The target is a putative viral replication protein from Circoviridae sp., and the sequence used here may be only one domain of it.

Target sequence: MSKQVIGRTFIGTLNNPTEHYPDITPAEYLEAWRTRAGAEYVTGQLEKGQEGTVHIQFFVQWKKPTKKAITALKKHCKHAHFELVKVNNGADDYCNKEDTRVEGPWEYGLKPARKNLKGDTRRRNE

Starting nanobody, numbered sequentially along the chain: QVQLVETGGGLVQPGGSLRLSCTASGFTFGDHFTTWYRQAPGKQRELVAVIPAGSNDANYTDSVRGRFTISRDNTKNMVYLQMNSLKPEDTAVYYCNVFSGDSWGQGTQVTVSS

Here is the predicted structure of the unmutated complex.
Amino acid sequence: MSKQVIGRTFIGTLNNPTEHYPDITPAEYLEAWRTRAGAEYVTGQLEKGQEGTVHIQFFVQWKKPTKKAITALKKHCKHAHFELVKVNNGADDYCNKEDTRVEGPWEYGLKPARKNLKGDTRRRNE
Amino acid sequence: QVQLVETGGGLVQPGGSLRLSCTASGFTFGDHFTTWYRQAPGKQRELVAVIPAGSNDANYTDSVRGRFTISRDNTKNMVYLQMNSLKPEDTAVYYCNVFSGDSWGQGTQVTVSS
């Protein structure tokens, strides 16, 4: 019954990264999406939510025409939760938000252009 | 078929408050990163607030932080945006969605003017 979610752009959340990956840093975890999972671009950071849960919040994208199912993303990291980003209207900036940041942000690969928000998203610190 | 209906907009003076509501059919908000966007005349649509799937750890664009609150009621499949201390620059059509969504509602107009 479940519909398979397929696309090239996702937002991911890895709760409690040290419990799952005690021997790698958040930066190394993020870079592996590019170097081991073949993504064109990844960005994200270590954050702490209001309830105190530490997590890595990240945005990952593959180069056209590559499409990934969430099941394929889960083969790389079964502990992360993913949602397809159909049209990017700020999902990458959400993954770099300062007010919940513990460490980061980190960015690897070629940042994709946004069709509708090109000027707004190119200056993350402005 | 995914359908989104935004309500609760209106005309309000600076400093006033409004509460926007959004209902959806065809999916469940609780399974998604749920979002509010706004679009002012002649400007591109911008992300305003996000509430993650499975948690209440919401976040906001800098211009609304501390004034707006996104919330979700999974038992009613509704999402809300409480807007306080409204400013003229908050004037826009407001839309709800999810990151995976490519269908849009009509939006709800918020006008903040003296």

The complexes are computed models, and the effect of each edit is inferred by comparing interface scores from a structure prediction model, not by measurement.

The first variant carries p.Asp57Asn + p.Phe99Pro + p.Asp102Val, and the baseline is the starting nanobody. Asp57, in CDR2, packs on the target's Gly49, and its side chain hydrogen-bonds to the backbone of the target's Gln50. In CDR3, Phe99 packs on the target's Ile11, Glu83, Ala91 and Tyr94 and forms backbone hydrogen bonds with Glu83 and Lys86, while Asp102 makes a salt bridge with the target's Lys86. The variant ranks far worse than the baseline, which is kept. Its placement is too uncertain for new contacts to be read. A likely reason is that proline lacks both the aromatic ring and the backbone N–H of Phe99, though the three edits cannot be separated.

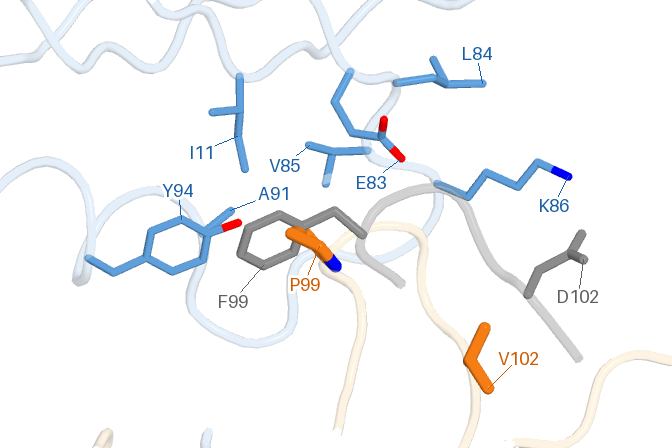
Close-up of p.Phe99Pro and p.Asp102Val, with the old side chains in gray, the new ones in orange and target residues including Glu83, Lys86 and Tyr94 in blue. These views use one predicted model apiece and draw its polar contacts as dashes; a bond that most other predictions lack is treated as absent in the text.

The next variant has a single edit, p.Phe33Asn, in CDR1. Phe33 packs on the target's Ile11, Glu83 and Tyr94, and its backbone hydrogen-bonds to Glu83. Predicted affinity decreases, and the baseline stays unchanged. No dependable contacts can be assigned to Asn33. Asparagine is smaller and polar, so it probably cannot replace the ring's contact with Ile11 and Tyr94.

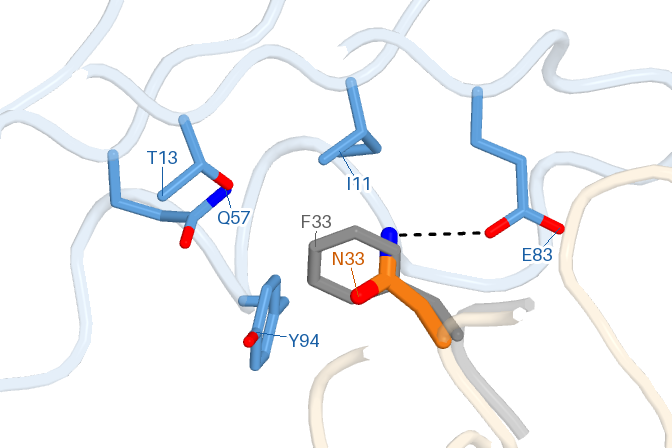
Close-up of p.Phe33Asn near the target's Ile11, Glu83 and Tyr94.

In p.Asp57Gly + p.Gly101Arg + p.Asp102Tyr, one edit falls in CDR2 and two in CDR3. Asp57 supplies the side-chain hydrogen bond to the backbone of the target's Gln50, Gly101 only grazes the target's Lys86, and Asp102 pairs with that lysine through opposite charge. The variant is predicted to impair binding severely and is not carried forward. The model does not settle on a trustworthy interface. One plausible factor is charge: an arginine arrives near Lys86 just as the neighboring aspartate is lost. The result belongs to the set, however, and not to any one edit.

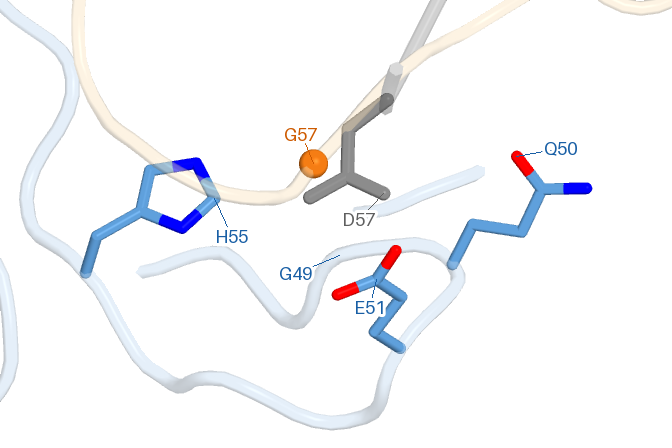
Close-up of p.Asp57Gly near the target's Gly49, Gln50, Glu51 and His55.

Position 33 changes again in p.Phe33Ser, which replaces the same phenylalanine and its packing on the target's Ile11, Glu83 and Tyr94. This variant underperforms the baseline in silico, so Phe33 is retained. Again the pose is too doubtful to list contacts for the new residue. Serine, like asparagine, is small and polar, which suggests that this site depends on a large nonpolar surface.

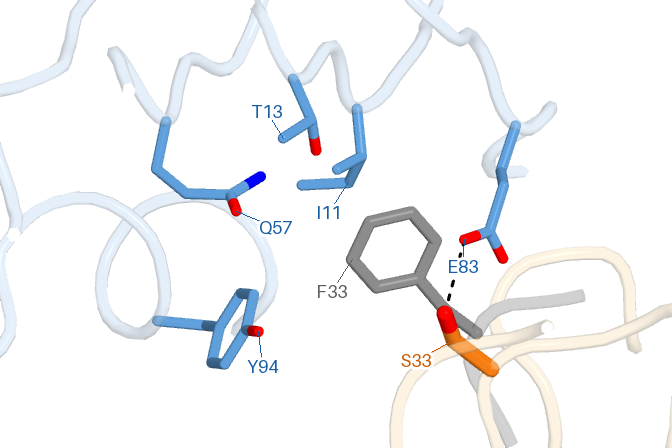
Close-up of p.Phe33Ser near the target's Ile11, Glu83 and Tyr94.

Another triple variant combines p.Phe29Leu + p.Phe99Leu + p.Gly101Pro. Phe29, in CDR1, has no steady contact with the target. Phe99 is the CDR3 aromatic that packs on the target's Ile11, Glu83, Ala91 and Tyr94, and Gly101 lies lightly against Lys86. The combination ranks far worse, leaving the baseline in place. Its modelled interface is not reliable enough to describe. Leucine keeps position 99 nonpolar but removes the aromatic ring, while proline restricts the backbone at 101; either could contribute, and this variant does not tell them apart.

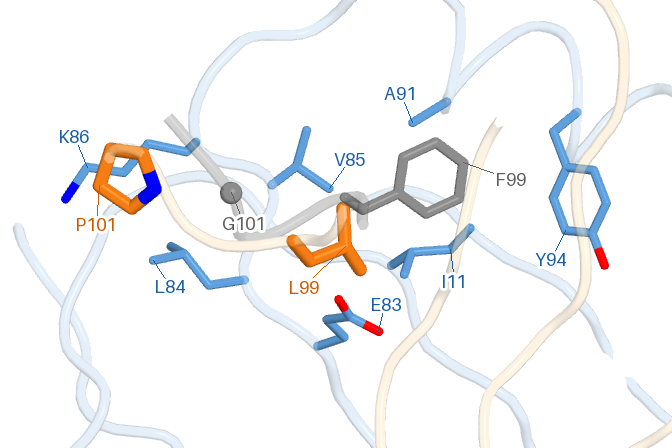
Close-up of p.Phe99Leu and p.Gly101Pro, with the variant laid onto the earlier design's pose near the target's Ile11, Lys86 and Tyr94.

The variant p.Asp31Ser + p.His32Phe + p.Asp102His spans CDR1 and CDR3. Asp31 makes only marginal contact with the target's Glu83, whereas His32 both hydrogen-bonds to and packs on that glutamate. Asp102 holds the salt bridge with the target's Lys86. A large reduction in affinity is expected, and the baseline does not move. New contacts cannot be read with confidence. Phenylalanine has no side-chain group to hydrogen-bond with Glu83, and histidine cannot supply the negative charge of Asp102, so lost polar pairing is a reasonable explanation for the set as a whole.

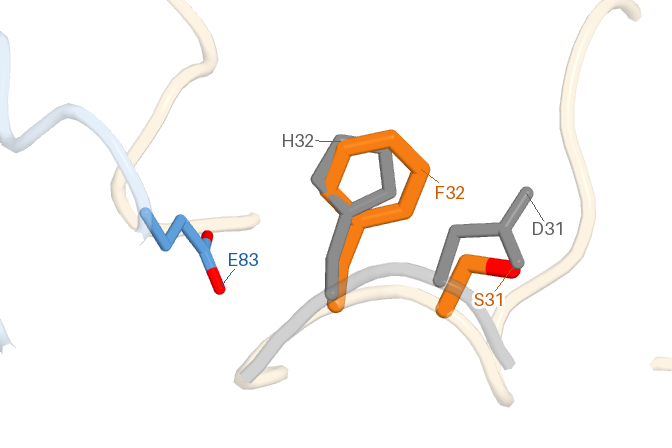
Close-up of p.His32Phe and p.Asp31Ser near the target's Glu83.

With p.Asn59Gln, the edit is confined to CDR2, where Asn59 packs on the target's Tyr94 and Lys97. The variant ranks about level with the baseline, which is kept. Gln59 preserves both contacts and adds packing and a hydrogen bond to the target's Thr100, while Ser100 of the binder no longer packs on the target's Leu84. The longer amide can evidently reach farther in the model, and the gain may be offset by the loss in CDR3.

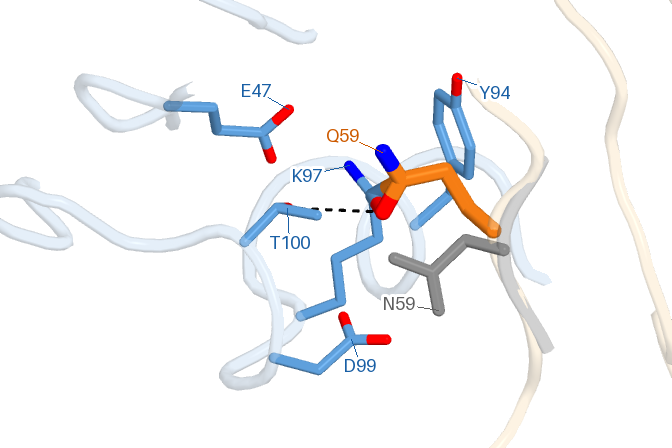
Close-up of p.Asn59Gln near the target's Tyr94, Lys97 and Thr100.

The variant p.Asp57Gln tests position 57 alone. The aspartate packs on the target's Gly49 and hydrogen-bonds through its side chain to the backbone of Gln50. Predicted affinity is essentially unchanged, and Asp57 remains in the baseline. Gln57 still packs on Gly49 but loses the hydrogen bond. That bond therefore seems to contribute little to the predicted ranking, and a negative charge does not appear essential here.

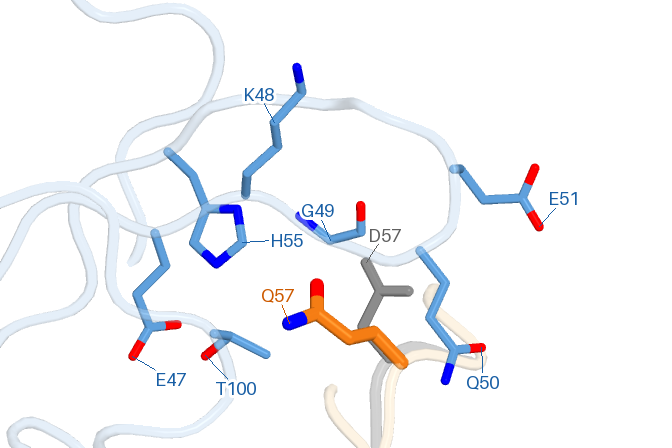
Close-up of p.Asp57Gln near the target's Gly49, Gln50 and Glu51.

In CDR3, p.Ser100Asn replaces a small residue that is closely engaged with the target. Ser100 hydrogen-bonds to Glu83 through both backbone and side chain, packs on Glu83 and Leu84, and shares a backbone–backbone hydrogen bond with Leu84. The variant ranks worse, and the serine is kept. The pose is not clear enough to show what Asn100 touches. Asparagine is still polar, so its larger size may be what disturbs this tight arrangement.

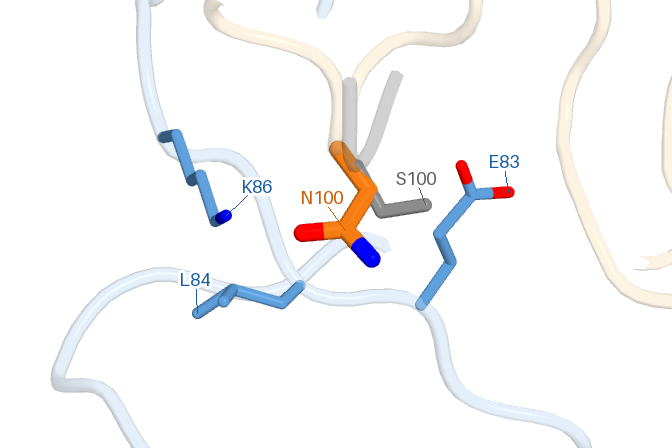
Close-up of p.Ser100Asn near the target's Glu83, Leu84 and Lys86.

The edit p.Gly54Phe places an aromatic side chain in CDR2, at a position where glycine has no steady target contact. The variant outperforms the baseline in silico and becomes the new baseline. Phe54 packs on the target's His81, and the pose shifts as a whole. A ring that covers surface glycine leaves open is the likely source of the gain, though the shift may also matter.

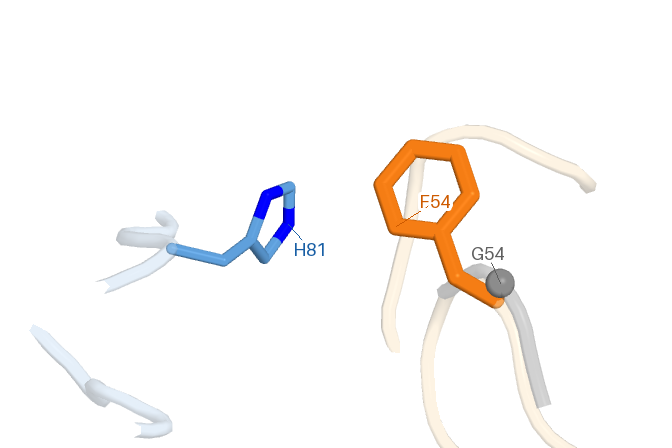
Close-up of p.Gly54Phe near the target's His81.

Built on that baseline, the next variant combines p.Pro52Asn + p.Phe99Trp + p.Ser100Tyr. Pro52, in CDR2, comes only lightly against the target's Tyr94. In the shifted pose, Phe99 packs on Ile11 and Ala91 and keeps its backbone–backbone hydrogen bond with Lys86; Ser100 retains its hydrogen bonds and packing at Glu83 and Leu84. The variant is predicted to improve binding by a large margin, and all three edits are carried forward. Asn52 hydrogen-bonds to the target's Gln57 and Tyr94. Trp99 packs on Ile11, Val85, Ala91 and Tyr94 while keeping the backbone link to Lys86, and Tyr100 packs on Val5, Glu83 and Leu84. The pose shifts again, bringing Phe54 onto Thr13 and Phe82, while the salt bridge from Asp102 to Lys86 disappears. Greater aromatic coverage probably helps, but the edits arrive together and none can claim the gain.

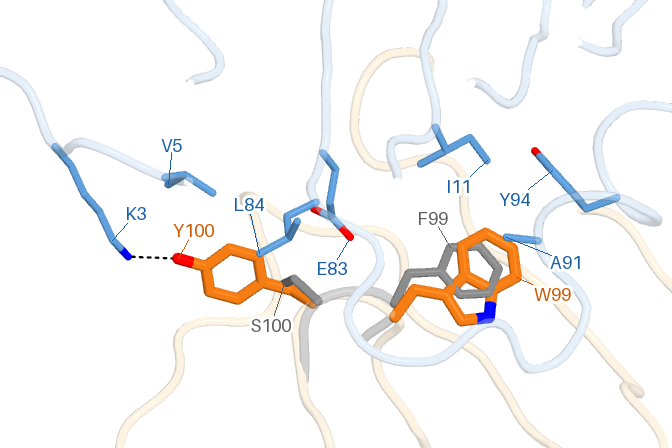
Close-up of p.Phe99Trp and p.Ser100Tyr near the target's Val5, Ile11, Leu84, Ala91 and Tyr94.

The edit p.Ala53Pro falls between Asn52 and Phe54 in CDR2, and Ala53 itself has no steady contact with the target. The variant ranks better than the baseline and replaces it. Pro53 also makes no steady contact, but its surroundings change: Asn52 exchanges its hydrogen bond to the target's Tyr94 for one to Thr13, the backbone of Phe54 hydrogen-bonds to Asn15, and Ser55 packs on His55. Packing of Phe54 on Phe82 and of Asp57 on Gln50 is lost. Since proline is more rigid than alanine, the benefit may be indirect, through the shape of the loop.

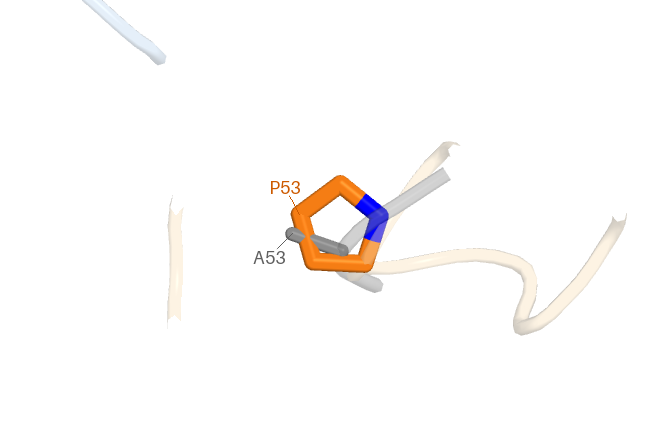
Close-up of p.Ala53Pro, where no target residue is close enough to be drawn.

The variant p.His32Asn returns to CDR1, where His32 hydrogen-bonds to and packs on the target's Glu83. It is expected to reduce affinity, and His32 stays in the baseline. Asn32 nevertheless keeps both kinds of contact, and the backbone of Tyr100 gains a hydrogen bond to Glu83. The side chain of Asp57 loses its bond to the backbone of Gln50, but the edits at 57 suggest that this matters little. The listed contacts thus do not really explain the decline.

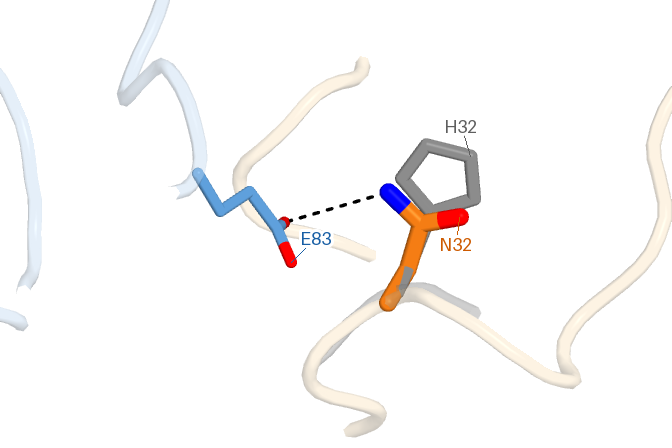
Close-up of p.His32Asn near the target's Glu83.

With p.Tyr100Ala, the CDR3 tyrosine that packs on the target's Val5, Glu83 and Leu84 is cut back to a methyl group. The variant is predicted to bind about as well as the baseline, and Tyr100 is kept. Ala100 packs only on Glu83, but the salt bridge between Asp102 and the target's Lys86 returns. This restored charge pairing may compensate for the lost aromatic surface.

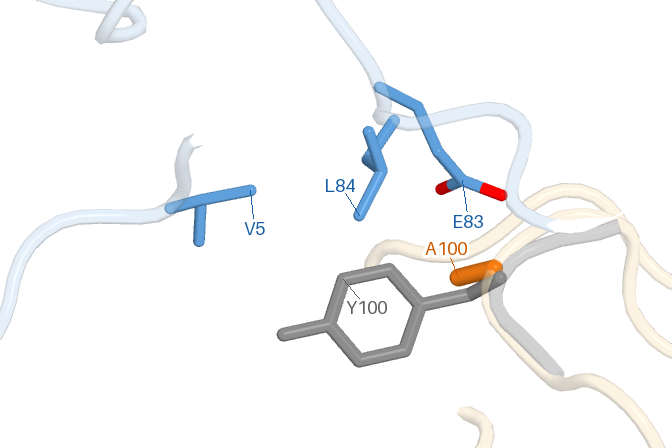
Close-up of p.Tyr100Ala near the target's Val5, Glu83 and Leu84.

Three CDR2 edits come together in p.Val50Leu + p.Ser55Asp + p.Asn56Asp. Val50 packs on the target's Tyr94, Ser55 packs on His55, and Asn56 has no steady contact. The variant ranks far worse, and none of the edits is retained. Leu50 still packs on Tyr94, Asp55 hydrogen-bonds to His55, and Asp56 remains without steady contact. These contacts do not account for so large a drop, and the variant cannot show which edit is responsible.

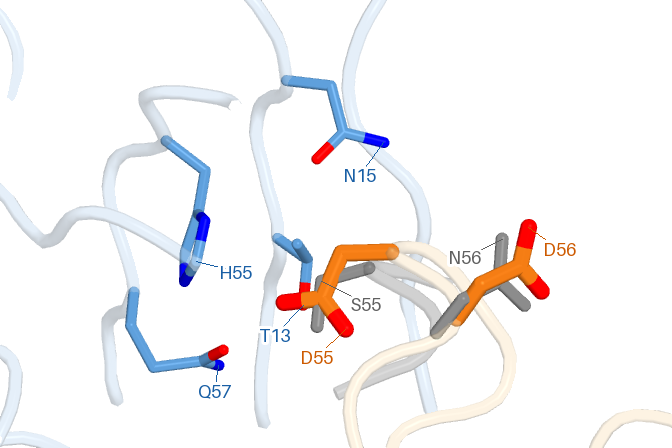
Close-up of p.Ser55Asp and p.Asn56Asp near the target's Thr13, Asn15, His55 and Gln57.

At position 57, p.Asp57Thr again replaces the residue that packs on the target's Gly49 and hydrogen-bonds through its side chain to the backbone of Gln50. The variant ranks roughly equal to the baseline, which does not change. Thr57 makes only slight contact with Gly49, Gln50, His55 and Tyr94. Even with both the charge and the hydrogen bond gone, the prediction barely responds, which fits the result for glutamine at this site.

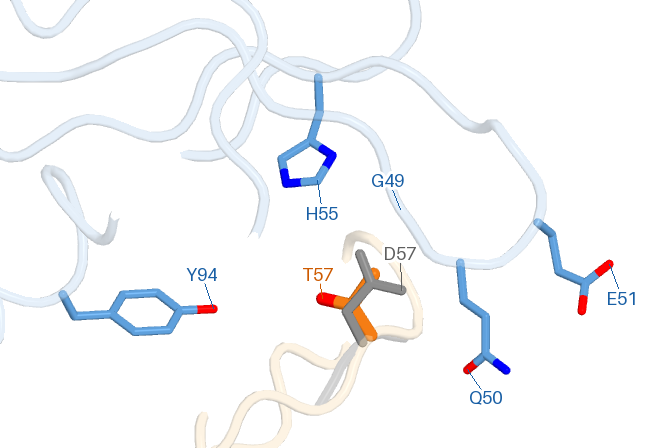
Close-up of p.Asp57Thr near the target's Gly49, Gln50, His55 and Tyr94.

The edit p.Asn52Gln lengthens a CDR2 side chain that hydrogen-bonds to the target's Thr13 and Gln57. Predicted affinity decreases sharply, and Asn52 is retained. Gln52 keeps the bond to Gln57 and gains one to Tyr94, but loses Thr13. Phe54 also gives up its packing on Thr13 and its backbone hydrogen bond to Asn15, and His32 loses its hydrogen bond to Glu83. The amide group is the same, so the extra length is the probable cause of this wider disturbance.

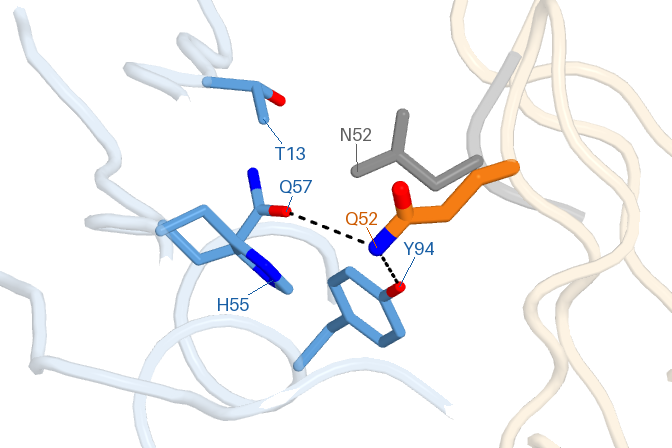
Close-up of p.Asn52Gln near the target's Thr13, His55, Gln57 and Tyr94.

In p.Gly101Pro, the CDR3 glycine that lightly touches the target's Lys86 and Val87 is edited alone. The variant ranks far worse, and the baseline stands. Pro101 retains only a slight contact with Lys86. Next to it, Tyr100 gains packing on Lys86 and Asp102 on Val87, but Trp99 loses its packing on Val85 and its backbone–backbone hydrogen bond with Lys86. The side chain of Asp57 also switches its hydrogen bond from the backbone of Gln50 to that of Gly49. Proline's rigidity probably disturbs the loop that positions Trp99.

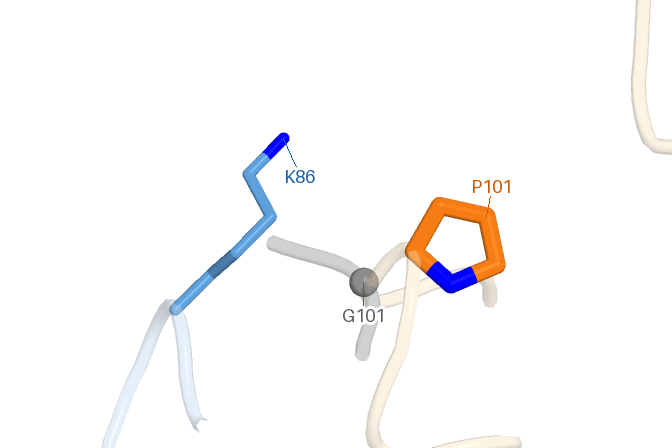
Close-up of p.Gly101Pro near the target's Lys86.

The best design overall is therefore the baseline established by p.Ala53Pro, which carries p.Pro52Asn + p.Ala53Pro + p.Gly54Phe + p.Phe99Trp + p.Ser100Tyr relative to the start and ranks far better than it in the predictions.

Final nanobody sequence: QVQLVETGGGLVQPGGSLRLSCTASGFTFGDHFTTWYRQAPGKQRELVAVINPFSNDANYTDSVRGRFTISRDNTKNMVYLQMNSLKPEDTAVYYCNVWYGDSWGQGTQVTVSS

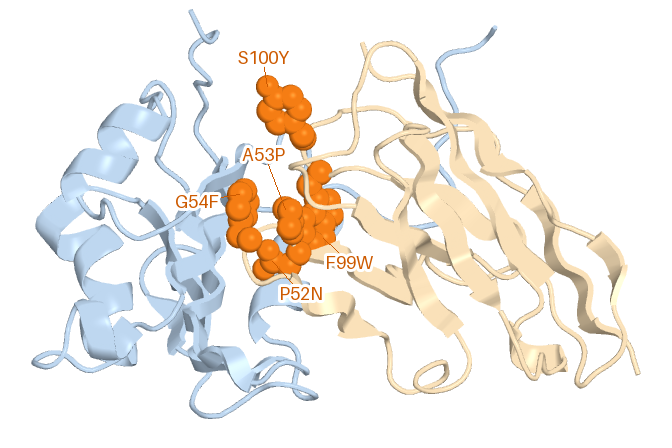
The whole final complex, with the target in pale blue, the binder in pale orange and the side chains that differ from the start as orange spheres.

Taken together, the predictions favor a binder that presents aromatic side chains to the target's Ile11, Ala91 and Tyr94. Phe33 is the clearest case, since both small polar replacements rank worse. At position 99, a large aromatic is favored: tryptophan appears in a much improved variant, while proline and leucine appear in much poorer ones, although always alongside other edits. In CDR2, Phe54 adds useful packing on His81, and Asn52 suits a short amide that reaches Thr13 and Gln57; the longer glutamine is strongly disfavored. Pro53 helps without touching the target.

Near Glu83, His32 is preferred over asparagine, and its replacement by phenylalanine is known only from a poor combination. Gly101 is best left alone, since proline there is costly even as a single edit. Position 100 is less simple: asparagine is unfavorable in place of the original serine, yet tyrosine and alanine rank alike in the later design, so the tyrosine is not clearly essential. Positions 57 and 59 tolerate the single changes tried and offer little predicted gain. Asp102 can pair with Lys86, but all its replacements were tested in combinations, and the best design lacks that salt bridge, so its importance remains open. Acidic residues at 55 and 56 warrant caution for the same reason: they appear only together, with a further change at 50, in a variant that ranks far worse.